Q: The target is a bacterial cupin: MFTKSNFRSYKSLLPGVKMRPLAFEEQSIMCEFELQKGSELPPHSHPYEQTGYLLSGRLNFRIDNEWVIAEPGDSWCIPSTIEHQVEVLEDAKVLEVFTPIRPDYLPDEKER

The starting binder is a nanobody: EVQLVESGGGLVQPGGSLRLSCAASGFTFTSGSVIGWVRRAPGKGEELVARLIVSTGKTYYADSVKGRFTISADISKNTAYLQMNSLRVEDTAVYYCARSVYDRRLYPWEIIWGQGTLVTVSS

The predicted pose of the binder on its target:
Amino acid sequence: MFTKSNFRSYKSLLPGVKMRPLAFEEQSIMCEFELQKGSELPPHSHPYEQTGYLLSGRLNFRIDNEWVIAEPGDSWCIPSTIEHQVEVLEDAKVLEVFTPIRPDYLPDEKER
Amino acid sequence: EVQLVESGGGLVQPGGSLRLSCAASGFTFTSGSVIGWVRRAPGKGEELVARLIVSTGKTYYADSVKGRFTISADISKNTAYLQMNSLRVEDTAVYYCARSVYDRRLYPWEIIWGQGTLVTVSS
Repeated sequence: MFTKSNFRSYKSLLPGVKMRPLAFEEQSIMCEFELQKGSELPPHSHPYEQTGYLLSGRLNFRIDNEWVIAEPGDSWCIPSTIEHQVEVLEDAKVLEVFTPIRPDYLPDEKER
Repeated sequence: EVQLVESGGGLVQPGGSLRLSCAASGFTFTSGSVIGWVRRAPGKGEELVARLIVSTGKTYYADSVKGRFTISADISKNTAYLQMNSLRVEDTAVYYCARSVYDRRLYPWEIIWGQGTLVTVSS
């Protein structure tokens, strides 16, 4: 599929953490995250491989037991079931692709 | 029915104080809760004002409110609070309480929002 910018609205996941699905078909879903400074994605894991790209802002990532600072242009791939955590250092936009497709991130019927 | 109800908003003069409350019903605040206060001023977007991670006690405050606002929770009363001191005209906004639950092994996360309480700071 092809999706115009701003076609879908953001959904809040946590205070200061918003996500919208961009593009998907059968195997993967691409999502855009909007992260406010000071928000945090607490330690979590999931059965989805997560490939990301930092469009703007600054993040402190923990992947497994290693902390790294992500800056615009940096990328990551977090294997399925690996615990990770994010501290948002500066207001950020992130592009992330999940494989296999995450049903919980699919848009509501009215936005498909 | 699951809901959050904010209270304690109102009209106050610059330099004054207010304490916002956020009472949960139909669910309980737990150690797995992430609690936030978000404000929306007229004609502006959302601002994360404060955030509490209940399990660790870790807090965040926006630079605009740091040193003046304090987020807390009383689990036994199923209520979160925002203590707002030294209020300024720029703090005028609708304040929304939010709770998200996280599970280290399970998701999706779900967020619950309150209806909002108006704070007006004006002389």

Where do they meet?

A: The binder covers the target's Ser12 to Lys18 and Gln36 to Tyr48, both part strand and part loop, and reaches Glu87, Arg102 and Asp104. Numbering is sequential along each chain and follows no antibody scheme. Nothing here is measured; every structure and effect is predicted. Each mutant is compared with the template, the best design so far.

Q: In CDR3, Ala98 grazes target Pro15, while Ser100 hydrogen-bonds to the target's Leu13 backbone and rests against its Leu14. Do A98D and S100G improve binding?

A: No, predicted binding is far worse, with no reliable pose. Burying a charge or losing the serine's hydrogen bond could be responsible.

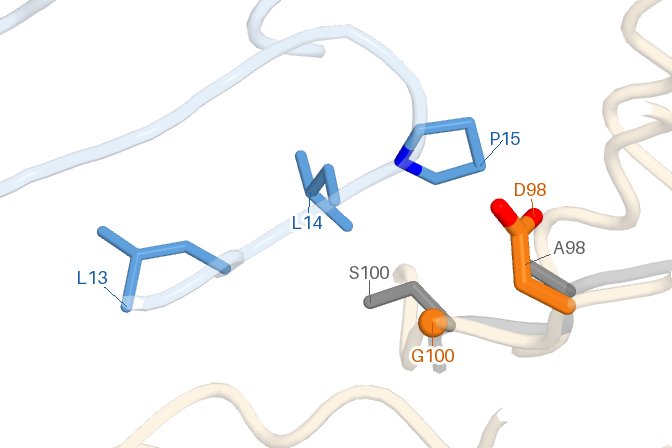
A98D and S100G beside target Leu13, Leu14 and Pro15, with old side chains gray, new ones orange and target residues blue. In every panel, a dashed line is a polar contact in that particular model; the text counts only contacts that most of the models share.

Q: Ile111 in CDR3 lies along target Ser12 to Pro15. Say whether I111E raises binding when S100A also removes that serine's hydroxyl.

A: It doesn't; it sharply lowers predicted binding. No dependable pose emerges. Glutamate probably suits this nonpolar patch poorly, though the lost hydroxyl may matter too.

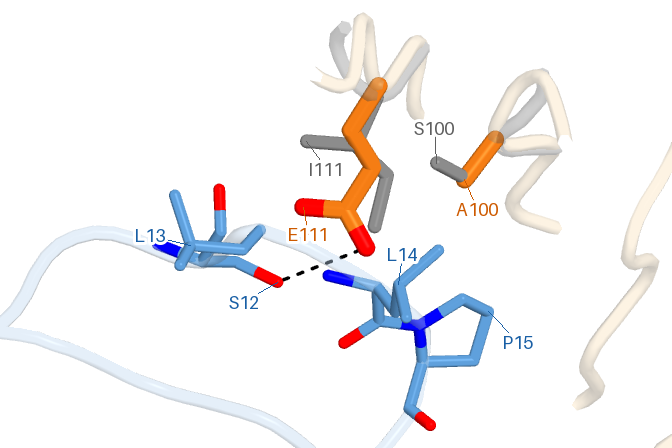
I111E and S100A with target Ser12 to Pro15.

Q: CDR3's Tyr102 touches target Pro42 and Pro43, and its Trp109 touches target Leu14, Leu41 and His44. Is Y102V with W109Q neutral?

A: No, it's predicted to be detrimental. The pose becomes uncertain, perhaps because both aromatic packing surfaces are gone.

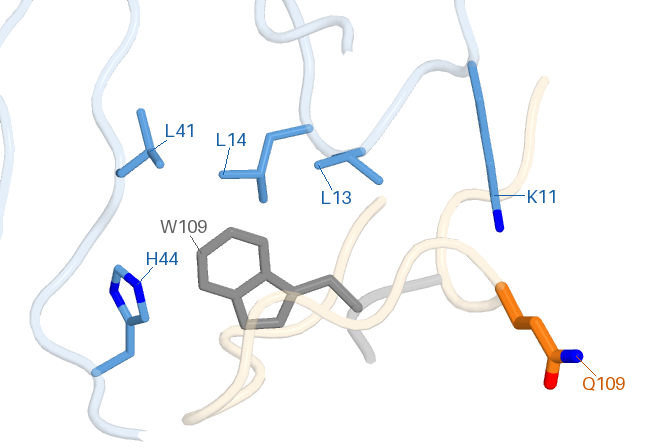
W109Q laid onto the template's pose, near target Leu14, Leu41 and His44.

Q: In CDR3, Asp103 has no steady contact and Arg104 forms a salt bridge with target Glu83. With D103I and R104E, is binding predicted to drop?

A: No, it's predicted to rise, and this mutant becomes the template. Neither new residue holds a steady contact. Binder Tyr102 trades target Pro42 for His44 and a hydrogen bond to the Ser45 backbone, and binder Trp109 gains target Leu13. Binder Tyr107 and Ile111 lose target His46 and Pro15, respectively. The benefit may come from the loop settling differently.

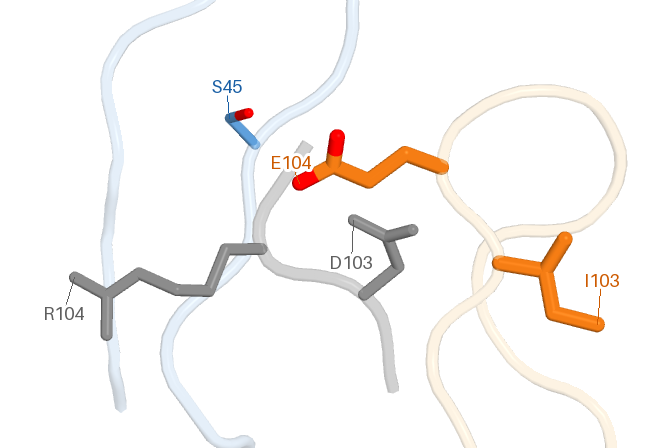
D103I and R104E near target Ser45, with the old binder laid onto the new pose.

Q: Lys58 in CDR2 pairs with target Glu40 and Glu87. Does K58V help, along with Y102L at the contact with target His44 and Ser45?

A: No, modelled binding is much worse, and the binder can't be placed reliably. Valine cannot form salt bridges and leucine has no hydroxyl, so either loss may count.

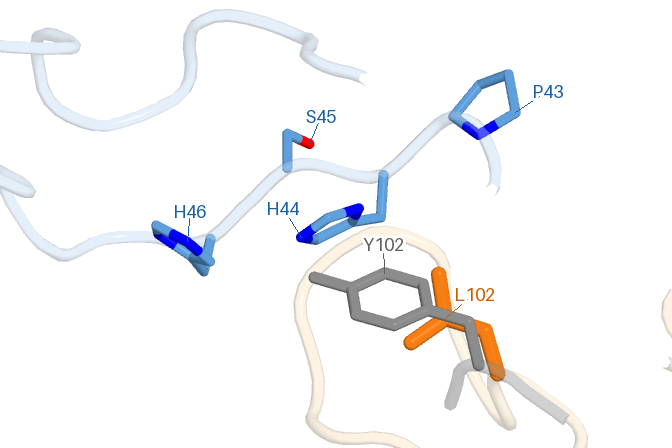
Y102L with target Pro43 to His46.

Q: CDR3's Pro108 rests on target Asp104. Does P108Y raise binding, with S100M replacing the serine bonded to target Leu13?

A: It doesn't; computed binding falls. Binder Met100 touches target Leu14, Pro15 and Pro42 but lacks the hydrogen bond, while Tyr108 only brushes target Arg102 and Asp104. Among other shifts, framework Glu46 loses its salt bridge to target Lys18. Added packing apparently fails to repay the polar losses.

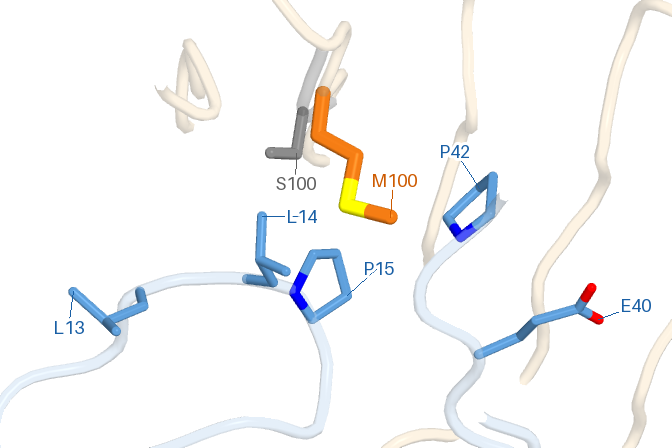
S100M among target Leu13, Leu14, Pro15 and Pro42.

Q: Ser33 in CDR1 has no steady contact. Is S33D neutral when paired with P108Q, again beside target Asp104?

A: No, it's predicted to be strongly beneficial, and both mutations join the template. Binder Asp33 has no steady partner, and Gln108 still meets target Asp104. Neighbouring Tyr107 gains target His46 and Pro47, plus a backbone hydrogen bond to target Arg102. Removing proline may let the loop fit better, but Asp33 could also contribute.

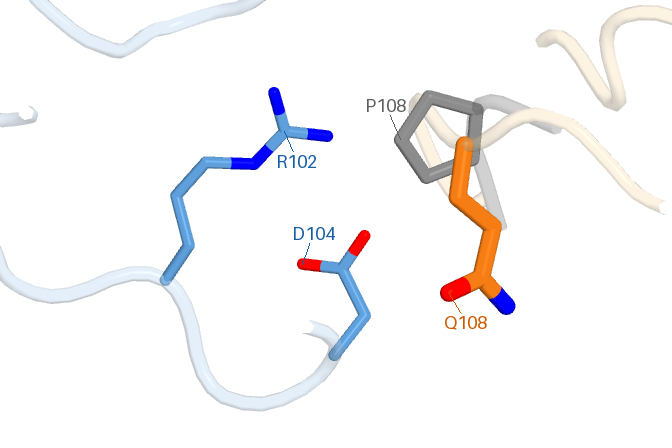
P108Q with target Arg102 and Asp104.

Q: In CDR1, Val34 contacts target Leu14, Pro15 and Pro42, and Ile35 skims that Pro15. Would V34F with I35L be expected to lower binding?

A: Yes, a drop is expected. Binder Phe34 keeps target Leu14 and Pro42 but loses Pro15, which binder Leu35 still skims. Binder Ile53 also leaves target Glu40. The ring may be too bulky here.

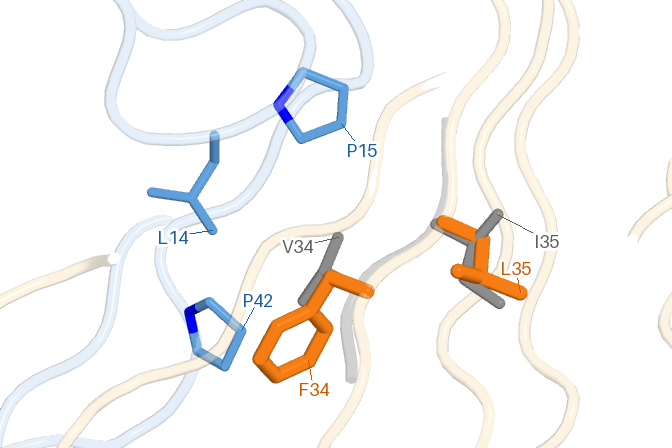
V34F and I35L with target Leu14, Pro15 and Pro42.

Q: CDR2's Arg51 bonds to the target's Gly38 backbone and pairs with its Glu40. Binder Trp109 sits against target Leu13, Leu14, Pro42 and His44. Do R51W and W109P improve binding?

A: No, predicted binding is far weaker, without a trustworthy pose. The pair probably removes both a polar anchor and a broad nonpolar one.

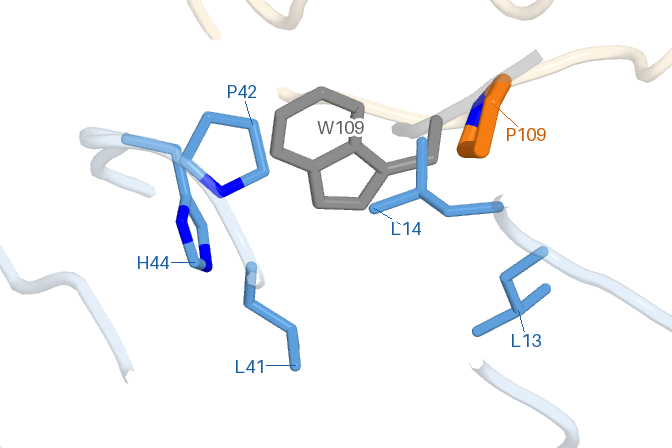
W109P among target Leu13, Leu14, Pro42 and His44.

Q: Ile53 in CDR2 touches target Glu40, and binder Ile111 covers target Ser12 to Leu14. Say whether I53Y with I111Y raises binding.

A: It doesn't; modelled binding falls steeply. Binder Tyr53 moves to target Pro42, Tyr111 adds target Pro15, and framework Trp113 loses target Ser12. Despite other new framework contacts, the larger rings may disturb the fit.

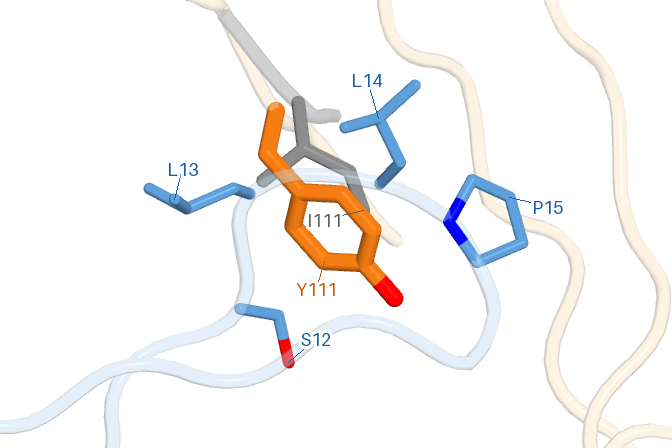
I111Y along target Ser12 to Pro15.

Q: CDR2's Val54 has no steady contact, and binder Gln108 meets target Asp104. Is V54A with Q108P neutral?

A: No, it's predicted to be highly detrimental. Binder Ala54 stays without a partner and Pro108 still meets target Asp104, so the contacts don't explain the loss.

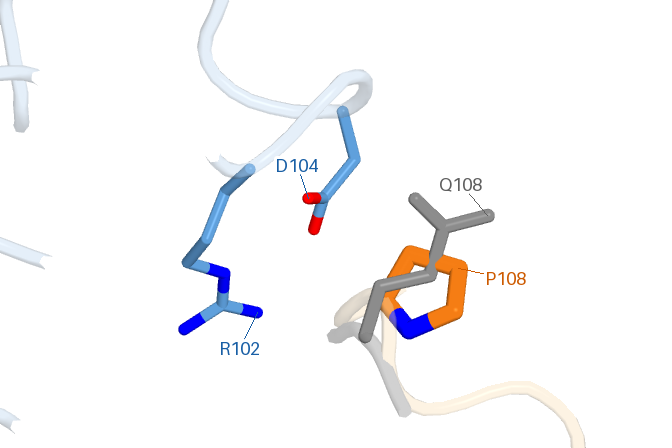
Q108P with target Arg102 and Asp104.

Q: Assume Y102Q replaces the tyrosine on target His44 and Ser45, and Q108Y the glutamine on target Asp104. Is binding predicted to drop?

A: Yes, it's predicted to drop. Binder Gln102 keeps target His44 but loses the Ser45 bond, while Tyr108 keeps target Asp104. Framework Leu48 also loses its packing against target Gln36. The missing hydrogen bond is one plausible cause.

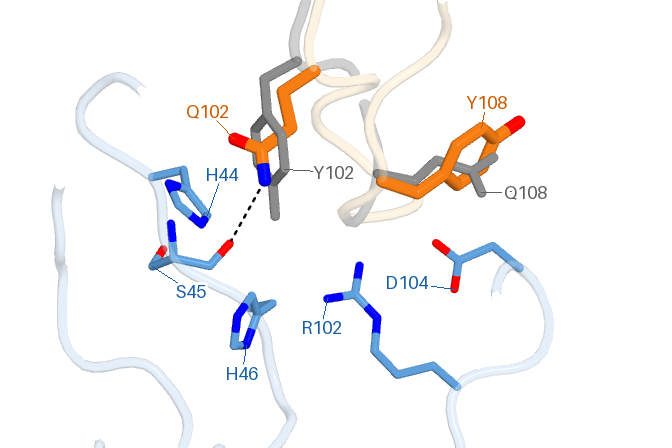
Y102Q and Q108Y with target His44, Ser45 and Asp104.

Q: At those same contacts, do the smaller side chains of Y102S and Q108N bind better?

A: No, predicted binding is far worse. Binder Asn108 hydrogen-bonds to target Asp104 and Ile111 regains target Pro15, but binder Ser102 holds nothing steadily. Serine is probably too short to stand in for tyrosine.

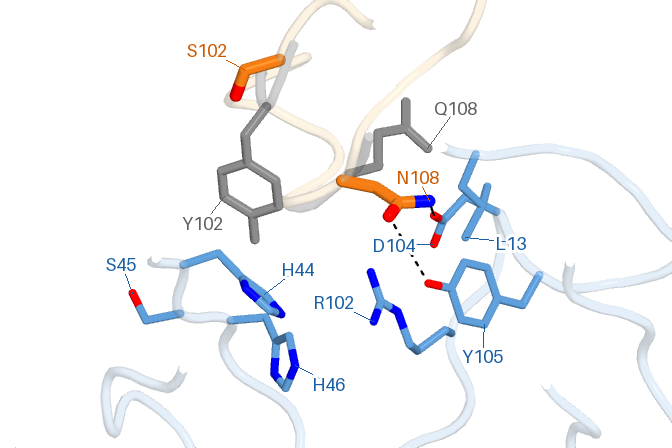
Y102S and Q108N with target His44, Ser45 and Asp104.

Q: Binder Ser100 and Tyr102 bond to the target backbone at Leu13 and Ser45. Does S100R with Y102L raise binding?

A: It doesn't; computed binding drops greatly, leaving no convincing pose. Both hydroxyls are gone, and arginine may crowd the serine's place.

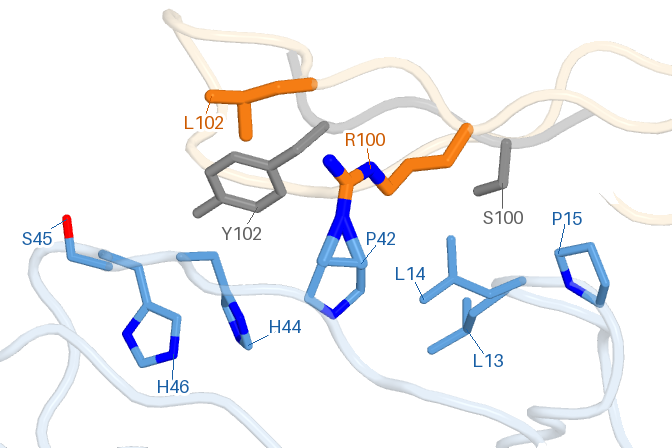
S100R and Y102L with target Leu13, Leu14, His44 and Ser45.

Q: Is it neutral to make I53L, against target Glu40, and W109F, against target Leu13, Leu14, Pro42 and His44?

A: Yes, it's predicted to be about neutral, so the template stays. Binder Leu53 keeps target Glu40, and Phe109 keeps the tryptophan's partners while adding target Leu41. Similar chemistry seems to suffice at both positions.

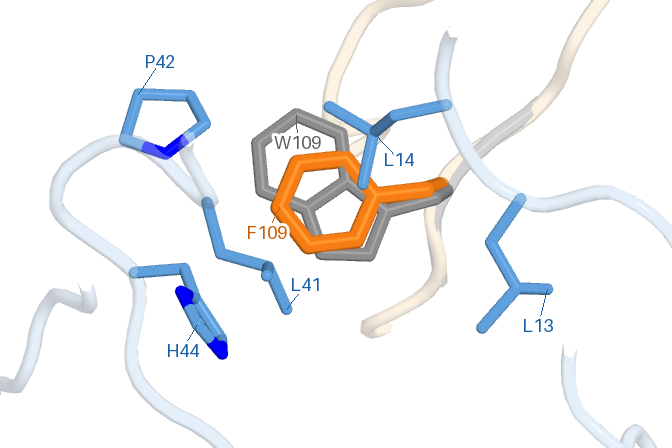
W109F among target Leu13, Leu14, Leu41, Pro42 and His44.

Q: CDR3's Arg105 has no steady contact. With R105E, plus Q108P beside target Asp104, is binding expected to fall?

A: Yes, it's expected to fall. Binder Glu105 finds no steady partner, Pro108 keeps target Asp104, and framework Leu48 loses its packing against target Gln36. Both mutants that restore proline fare worse, which suggests glutamine is preferable, though neither isolates it.

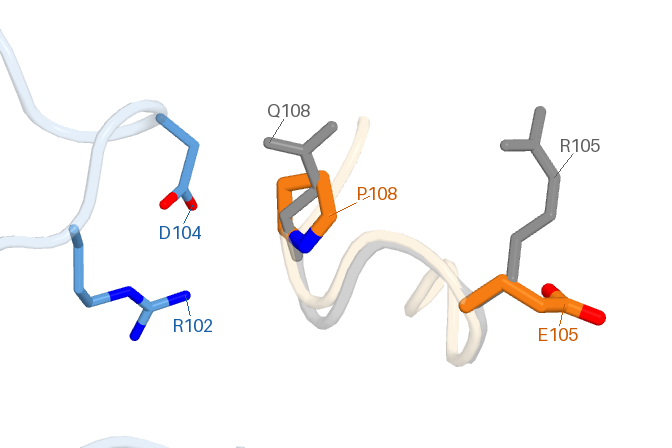
Q108P and R105E with target Arg102 and Asp104.

Q: Which design comes out best?

A: The one carrying S33D, D103I, R104E and P108Q, which has a confident modelled interface and is predicted to bind far better than the start: EVQLVESGGGLVQPGGSLRLSCAASGFTFTSGDVIGWVRRAPGKGEELVARLIVSTGKTYYADSVKGRFTISADISKNTAYLQMNSLRVEDTAVYYCARSVYIERLYQWEIIWGQGTLVTVSS

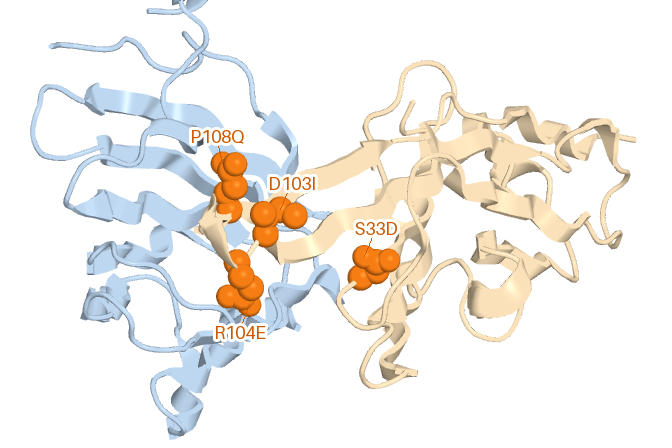
The final complex, with the target pale blue, the binder pale orange and side chains that differ from the start as orange spheres.

Q: What does this target want from a binder?

A: The predictions favor nonpolar cover around target Leu13 to Pro15 and Pro42, supplied by an aromatic at binder position 109 and the compact Val34 and Ile111. They favor hydroxyls that reach the target backbone, from binder Ser100 and Tyr102. The best design also keeps salt bridges from binder Arg51 and Lys58 to target Glu40, with Lys58 also reaching target Glu87. Binder Glu46, Leu48, Tyr60 and Asp63 add contacts around target Lys18 and Gln36 to Ser39, though they are never varied.

The predicted gains come with binder Ile103 plus Glu104, and Asp33 plus Gln108, seemingly by seating the CDR3 tyrosines along target His44 to Pro47. Because mutations come in pairs, individual roles remain inferences. The predictions argue against removing the hydroxyl anchors, enlarging binder positions 34 or 111, putting charge against the leucine patch, or placing proline at 108 or 109.